# Side-chain substitutions in a minibinder for a bacterial pyrrolo-quinoline quinone protein

The binder covered a broad surface of strands and loops, where tryptophans and aliphatic side chains lay among charged residues and backbone edges open to hydrogen bonding. That surface belonged to a bacterial protein annotated as pyrrolo-quinoline quinone, and the binder was a 77-residue minibinder. All structures and effects described here came from computational prediction, not measurement.

Target sequence: MHFLTSKTKILTLAVILAVAGSVRADDWPQWLGPQRDGVWRETGVLDKFPKGGPKERWRMPIAGGYSGPAVADGRVYVSDRLLAEGAKNPDDPFKMSSVGGEERLWCFNEADGKVLWQKSYPCKYQLLYPAGPRATPTVAGGKVYLLGAMGDLHCYDAKTGADIWAKNFVTDKAYNAPVPLWGFAAHPLLDGDNLICLVGGEGSVVVAFDKNTGAEKWRQLSMESEQIGYAPPMIYTVGGVRQLIIWTPEAVNSLDPATGAVHWSQPFKLKANLSIPTPRLDGDKLFVTSFYNGAMMLQLGNENGKPSAKMLWKGKGRGESPEQTDTLHSIMPTPVIKDGYIYGVCSYGQLRCLKEADGSRGWEEL

Starting binder: SKKDAVLELREFTEKDTVFDVYDELKEIIGDHFSKKEILEFMFLSAPYFGLFPPLRSSGILLVADRRGKPELLAYDI

Predicted complex (target, then binder):
């Protein structure tokens, strides 16, 4: 048994000075921020938090859910779920629930928390983790896109909340998409005029929609299973070539983001369909981590204009208990790659540091 | 060997603020992460900590705290 103690090296307590440089406010308009890389580039933030934390500016009640806010143009967008009157979710989030209610999108003024507008639609849940939506709102070009847990996809005017278009992946006969066990969770990706989503159904695991109209532009991928997983689509450019990474419970796939044409597929079959954490790029190296099956590192490339991938290393995938894990076995946390090391939260809360080069534990080589 | 060090995080509850979590992570990874990088790591690990997401523009930190009674909170930072 291992007791965690405070291991802070004795550091000279630095003089904390007010930052005198220019402050730039960044929007946070989507999952992982404006560049979809999780990096917070705003300057001039306080160097020291007061005891008890910084001053609360405002607070507003919301309802349940698993999504975070998005922020753009002085407005905050939050999704949640209001249960039907008298309805109650099971106490156990792993118990299937068939409960009525609404999914909602709030728009608040960032400065003071005042409600600028709210939209709602009826939505009966049939899924695990029933507290609410899990996809973060995506804001761009005067529009906000909301993916609900039961496959509702809405486009609203970002300023007014006016309806622009909507669809439902499950009821649309073009897809007849099964609801994933944990609901639709893969954060939509905007790329030019395309809104790229995990959808499901035959030949339509991933679909690009016209962001302005909701009309399908292309569809791609079939699977043996109906469970499409939860990992967000990501576009990475390596060697001047753009690769759309679609990580399903059966494989890591690369597609042409403009056409949906498949570049390559790397098999990676996952127990319980748990493709969840966002695939991360460092240089030309693509890292994925999964609860039961551990991690895999791919080297992405461009071979004469042809996108490519080569496996660099892969965990043994023995299981999720602390003694069975190697590499990283994350369920939901997305890892950080920094200075040749990977930091993540493993299966049961173990903070783990790996060498990027081979996936071995490397904490003290920093 | 020390290469294989694994540090276990304590269980955080709804009584822990986002800043209590920040302070504990700073004690563990602060030799290798800047303040902003610690907050970025917390955002990426927010499902584990029960917080969503903390990062934001204009010197305002937004937290969708869905532990207990759900709220959206804004802090001056």
């Amino acid at each position: 048994m291992h007791f965690l103690t405070s291991k802070t090296k004795i550091l000279t307590l630095a003089v904390i000075l007010a930052v005198a440089g220019s402050v730039r406010a960044d929007d946070w308009p989507q999952w992982l921020g404006p560049q979809r890389d999780g990096v917070w580039r705003e300057t001039g933030v306080l160097d020291k938090f007061p005891k008890g934390g910084p001053k609360e500016r405002w607070r507003m009640p919301i309802a349940g859910g698993y999504s975070g806010p998005a922020v753009a143009d002085g407005r905050v967008y939050v999704s949640d779920r209001l249960l039907a009157e008298g309805a109650k979710n099971p106490d156990d989030p792993f118990k299937m629930s068939s409960v009525g209610g609404e999914e909602r999108l709030w728009c608040f003024n960032e400065a003071d928390g005042k409600v600028l507008w709210q939209k709602s639609y009826p939505c009966k849940y049939q899924l695990l983790y029933p507290a609410g939506p899990r996809a973060t709102p995506t804001v761009a070009g005067g529009k906000v896109y909301l993916l609900g847990a039961m496959g509702d996809l809405h486009c609203y005017d970002a300023k007014t909340g006016a309806d622009i278009w909507a669809k439902n992946f499950v009821t649309d006969k073009a897809y007849n998409a099964p609801v994933p066990l944990w609901g639709f969770a893969a954060h939509p990706l905007l790329d030019g005029d395309n809104l790229i989503c995990l959808v499901g159904g035959e030949g339509s695991v991933v679909v690009a929609f016209d962001k302005n109209t909701g009309a399908e532009k292309w569809r791609q991928l079939s699977m043996e299973s109906e469970q499409i997983g939860y990992a967000p689509p990501m576009i990475y450019t390596v060697g001047g070539v753009r690769q759309l990474i679609i990580w399903t419970p059966e494989a890591v796939n690369s597609l042409d983001p403009a056409t949906g044409a498949v570049h390559w597929s790397q098999p990676f079959k996952l127990k319980a369909n748990l493709s969840i954490p966002t695939p991360r790029l460092d240089g030309d190296k693509l890292f994925v981590t999964s609860f039961y099956n551990g991690a895999m590192m791919l080297q992405l490339g461009n071979e004469n204009g042809k996108p490519s991938a080569k496996m660099l290393w892969k965990g043994k995938g023995r299981g999720e208990s602390p003694e069975q894990t190697d590499t990283l076995h994350s369920i939901m946390p997305t890892p950080v790659i920094k200075d040749g090391y990977i930091y993540g939260v493993c299966s049961y809360g173990q903070l783990r540091c790996l060498k990027e080069a081979d996936g071995s534990r490397g904490w003290e080589e920093l | 060997s020390k290469k294989d060090a694994v540090l276990e995080l304590r269980e955080f509850t709804e009584k822990d603020t986002v800043f209590d979590v920040y302070d504990e992570l700073k004690e563990i990874i602060g030799d290798h992460f800047s303040k902003k990088e610690i907050l970025e790591f917390m955002f990426l690990s927010a499902p584990y900590f029960g917080l969503f997401p903390p990062l934001r523009s204009s010197g305002i930190l937004l937290v969708a705290d869905r532990r207990g009674k759900p709220e959206l909170l804004a802090y001056d930072i």

Each candidate was made from, and compared with, the best design so far, called the reference. Substitutions are always in the binder, and target residues are labelled as such.

1. The E40T variant's affinity was estimated to be close to that of the starting design, which remained the reference. In the second helix, E40 had rested against target V39 and W40 and hydrogen-bonded to the latter's backbone. Threonine only grazed target G38 and W40, but binder L44 gained contact with target W31 and L32, perhaps offsetting the loss.

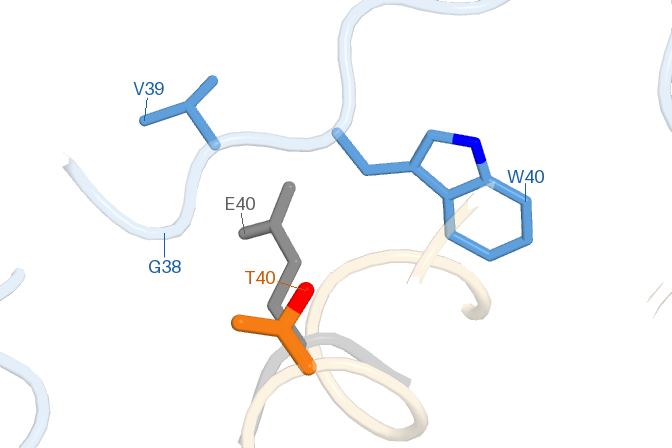
E40T beside target G38, V39 and W40, with the old side chain gray, the new one orange and target residues blue. The close-ups each come from a single predicted structure, whose polar contacts are dashed; the text counts only contacts that most of the models share.

2. With F52Y+R56S, the binder likely ranked above the reference, and both substitutions were carried forward. Tyrosine kept the ring's contacts with target Y66 and S67 and added G68. Serine gave up arginine's salt bridge to target E110 and its contacts with target D26 and V71, hydrogen-bonding to target E42 instead. Either change could have supplied the gain.

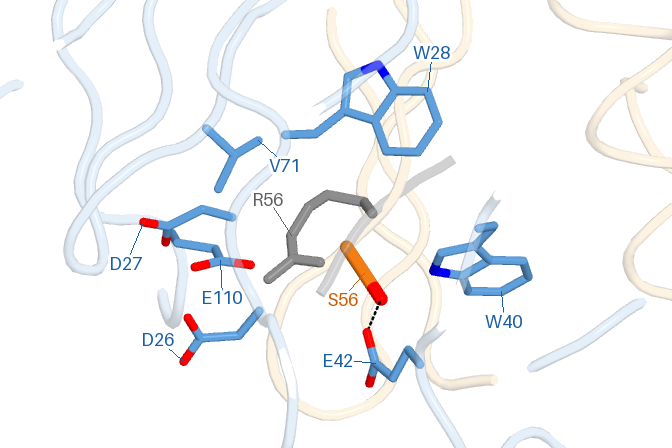
R56S among target D26, E42, V71 and E110.

3. The P54V variant should, by prediction, have bound more tightly than the reference, and it took over that role. Both residues lay against target W28 and P69, but the binder shifted. Its Y48 reached target P333 and its S56 reached target V71 and E110, while some contacts elsewhere lapsed. Valine generally suits a strand better than proline, which may have let the second strand settle differently.

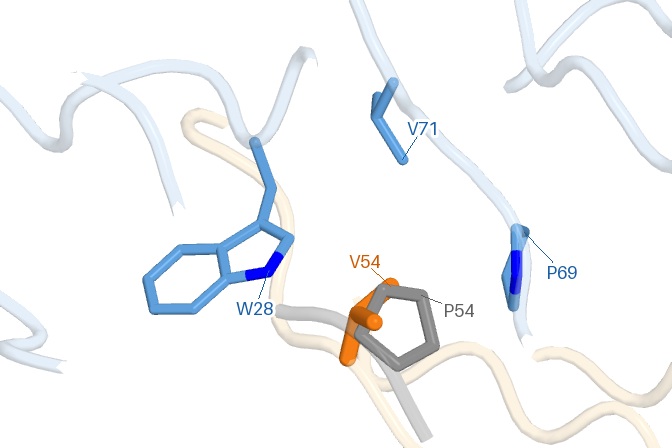
P54V next to target W28, P69 and V71.

4. Consider S45F, which tended to leave predicted binding alone and was not kept. Serine in the second helix had scarcely reached target V345, whereas phenylalanine spread across target V336, Y343, G344, V345 and L351. The contacts did not explain why so much added packing brought no benefit.

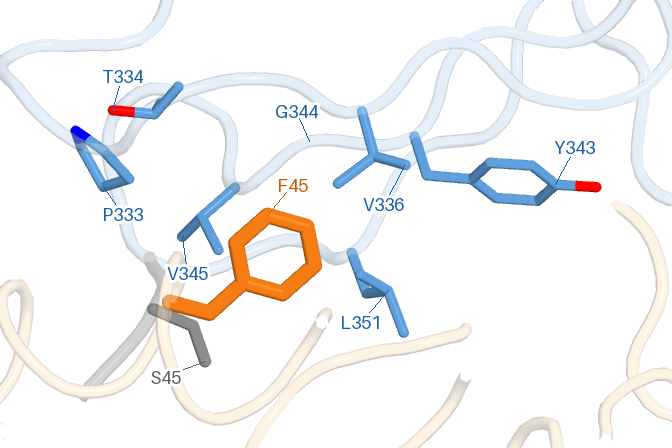
S45F with target V336, Y343, G344, V345 and L351.

5. One would have expected the P70D variant to bind about as tightly as the reference, which stayed in place. Like proline, aspartate in this loop touched target I62 and A63 and made a backbone hydrogen bond with I62. An interaction made through the main chain plausibly tolerated either side chain.

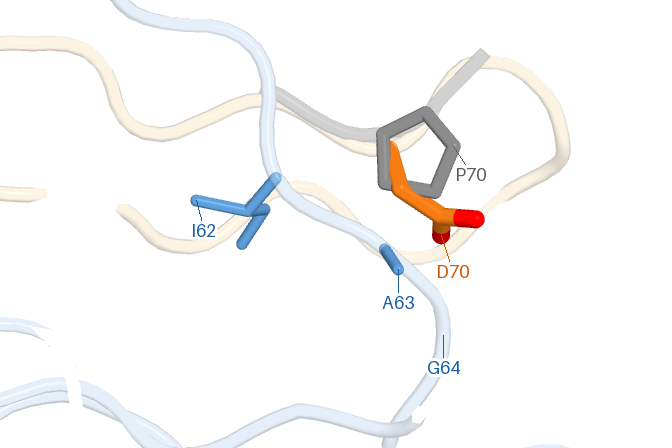
P70D alongside target I62, A63 and G64.

6. The estimated affinity of the L9I variant was near that of the reference, and leucine was retained. L9 had formed a backbone hydrogen bond with target G349, while isoleucine only brushed target V345, G349 and L351. A similar hydrophobic side chain may have been an adequate stand-in even without that bond.

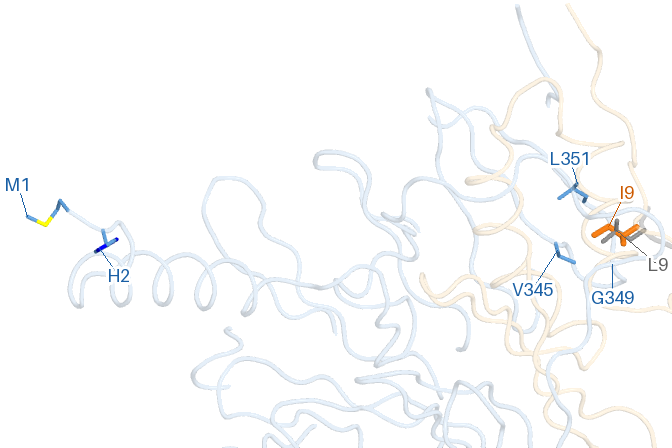
L9I near target V345, G349 and L351.

7. With A5G, the binder was predicted to rank above the reference, and glycine was carried forward. Alanine had made only glancing contact with target L351 and W363. Glycine formed a backbone hydrogen bond with target C353, while binder V6 gained packing against target R361, and binder L9 against target V345 and G349. Glycine's flexibility probably helped this segment lie along the target strand.

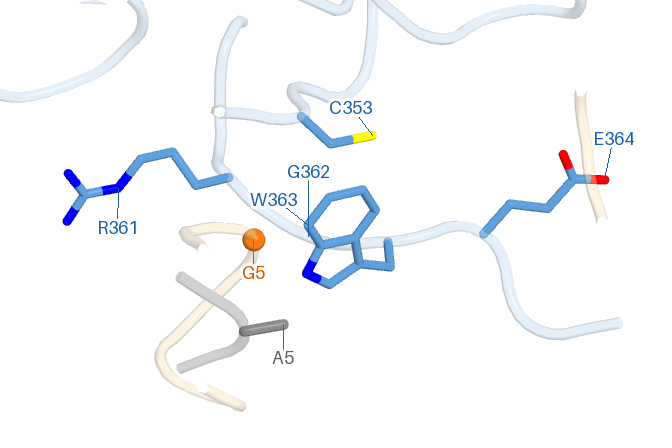
A5G with target C353, R361 and W363.

8. The E40T variant, now made from the updated reference, should have bound about equally well according to the prediction, and was not adopted. Threonine again traded glutamate's packing and hydrogen bond for light contact with target G38 and W40. No compensating contacts appeared this time, suggesting that glutamate's interactions were dispensable.

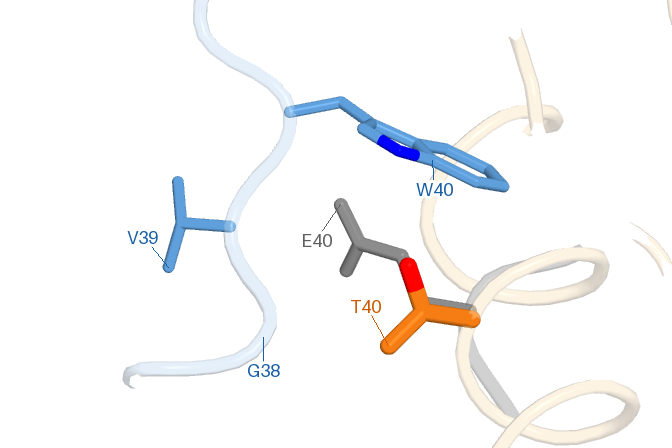
E40T in the updated binder, beside target G38, V39 and W40.

9. Consider S45E+S56N, which tended to worsen modelled binding and was set aside. Glutamate replaced serine's faint contacts with packing and a hydrogen bond at target V345, and asparagine preserved the hydrogen bond to target E110. Placing a charge in the hydrophobic patch by position 45 may have been costly, since serine and phenylalanine were both tolerated. However, neither substitution was tested alone, and binder G5 also lost its bond to target C353.

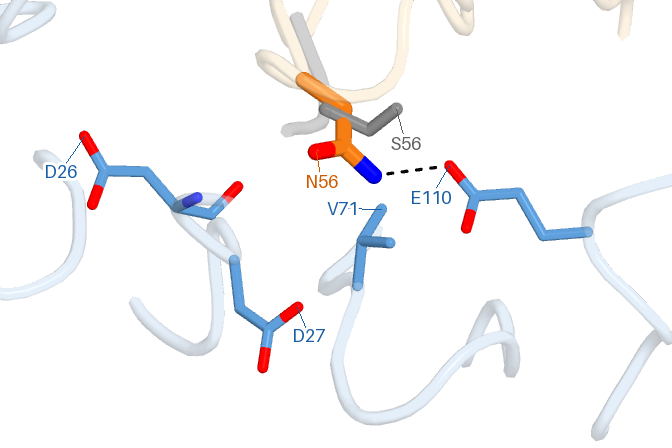
S56N among target D26, D27, V71 and E110.

10. One would have expected the D31H+A74L variant to bind far more weakly than the reference, and neither change was kept. D31 had leaned on target L366, but histidine found no lasting partner. Leucine retained alanine's backbone bonds to target R57 and W58 and extended its packing from W58 to R57. Binder G5 and V6 lost contacts with target R352, C353 and R361. The local changes did not readily explain so large a drop.

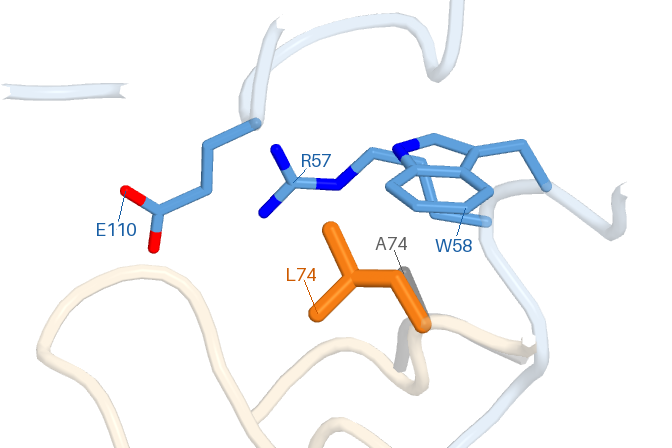
A74L beside target R57, W58 and E110.

11. The F33Y+F43L variant's affinity was estimated to be lower than that of the reference, which stood. Tyrosine added a hydrogen bond to target Y343 but lost contact with target V336. F43 had spanned target W28, W31, L32 and W40, whereas leucine reached only W28. Poorer filling of this aromatic cluster was a plausible cause, though it could not be separated from the effect of F33Y. Binder G5 again lost its backbone bond.

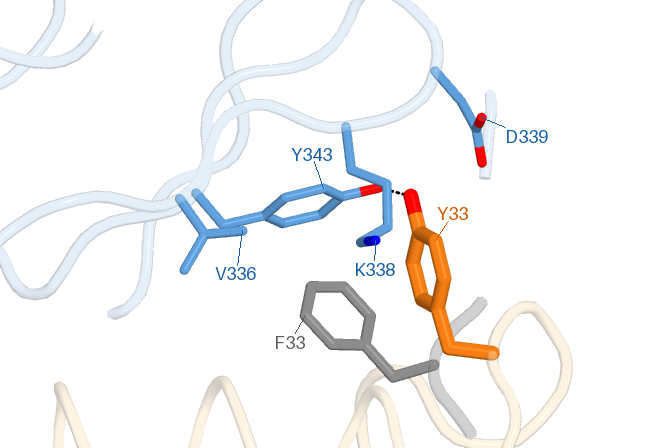
F33Y with target V336, K338 and Y343.

12. With E40N+L55V, the binder likely ranked below the reference, and the pair was dropped. Asparagine exchanged glutamate's contacts for a hydrogen bond to the backbone of target G38. Valine stayed against target W40 but touched target L46 in place of E42, and the bond from binder G5 disappeared. The tolerance for E40T hinted that L55V was responsible, but asparagine need not behave like threonine.

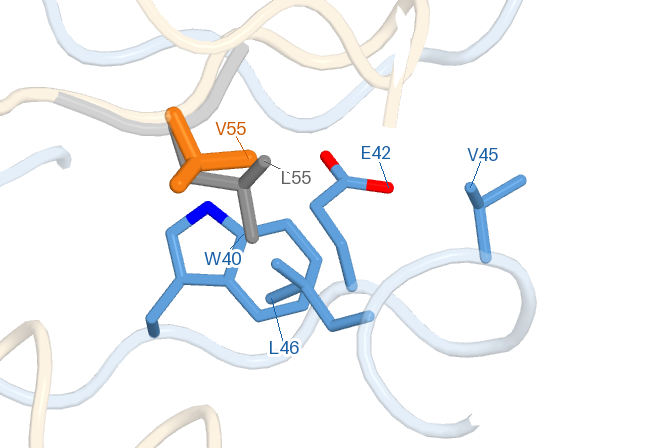
L55V near target W40, E42, V45 and L46.

13. The V54P+E71D variant should, as modelled, have bound far less tightly than the reference, and was discarded. Proline kept valine's contacts with target W28 and P69 and added V71, while aspartate preserved the salt bridge to target R59. Binder G5 and V6 lost contacts farther away. Candidate 3 suggested that restoring proline contributed, although the shorter acid may also have mattered.

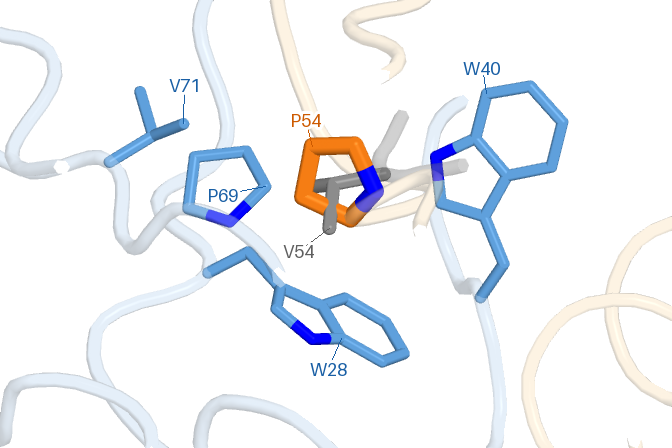
V54P with target W28, W40, P69 and V71.

14. Consider L9S, which tended to weaken predicted binding and was not retained. In this reference, leucine had nestled against target V345, G349 and L351 and made a backbone bond with G349. Serine held no stable contact, and nearby binder G5 and V6 lost interactions too. Since isoleucine had been tolerated, the position appeared to need hydrophobic bulk.

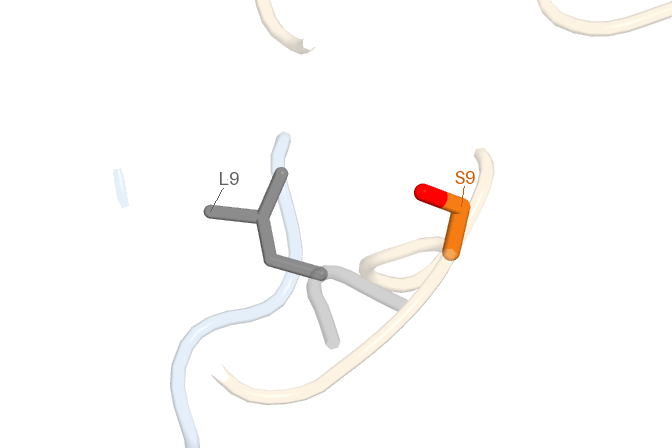
L9S with the old binder overlaid on the new pose, and no target residue near enough to be drawn.

The best design overall was candidate 7, which carried A5G+F52Y+P54V+R56S and was predicted to rank far above the starting binder.

Final binder: SKKDGVLELREFTEKDTVFDVYDELKEIIGDHFSKKEILEFMFLSAPYFGLYPVLSSSGILLVADRRGKPELLAYDI

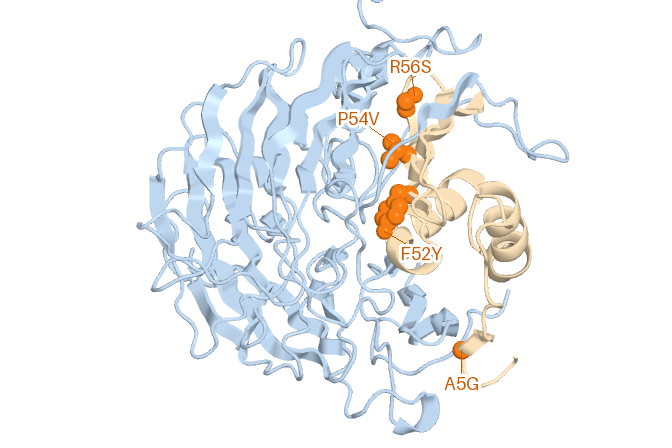
The whole final complex, with the target pale blue, the binder pale orange and side chains that differ from the start as orange spheres.

The predictions favored a binder that paired its backbone with the target's in two regions. Binder G5, L7 and L9 bonded to target C353, L351 and G349, while binder P70, L72, A74 and D76 ran along target K55 to I62. The first region looked sensitive, as every candidate that ranked below the final design lost the bond from G5. Hydrophobic side chains covered much of the remaining surface, with binder F43 in the cluster around target W28, and binder F33 and F41 against target Y343. Binder E37, E71 and D76 added salt bridges to target K338, R59 and R57.

The preferred binder residues were glycine at 5, leucine or isoleucine at 9, valine at 54, and tyrosine at 52 together with serine at 56. Threonine at 40, phenylalanine at 45 and aspartate at 70 were tolerated without benefit. The predictions argued against serine at 9 and proline at 54. Less certainly, because they appeared only in paired substitutions, a charge at 45, a smaller side chain at 43 or 55, and extra bulk at 74 also looked best avoided.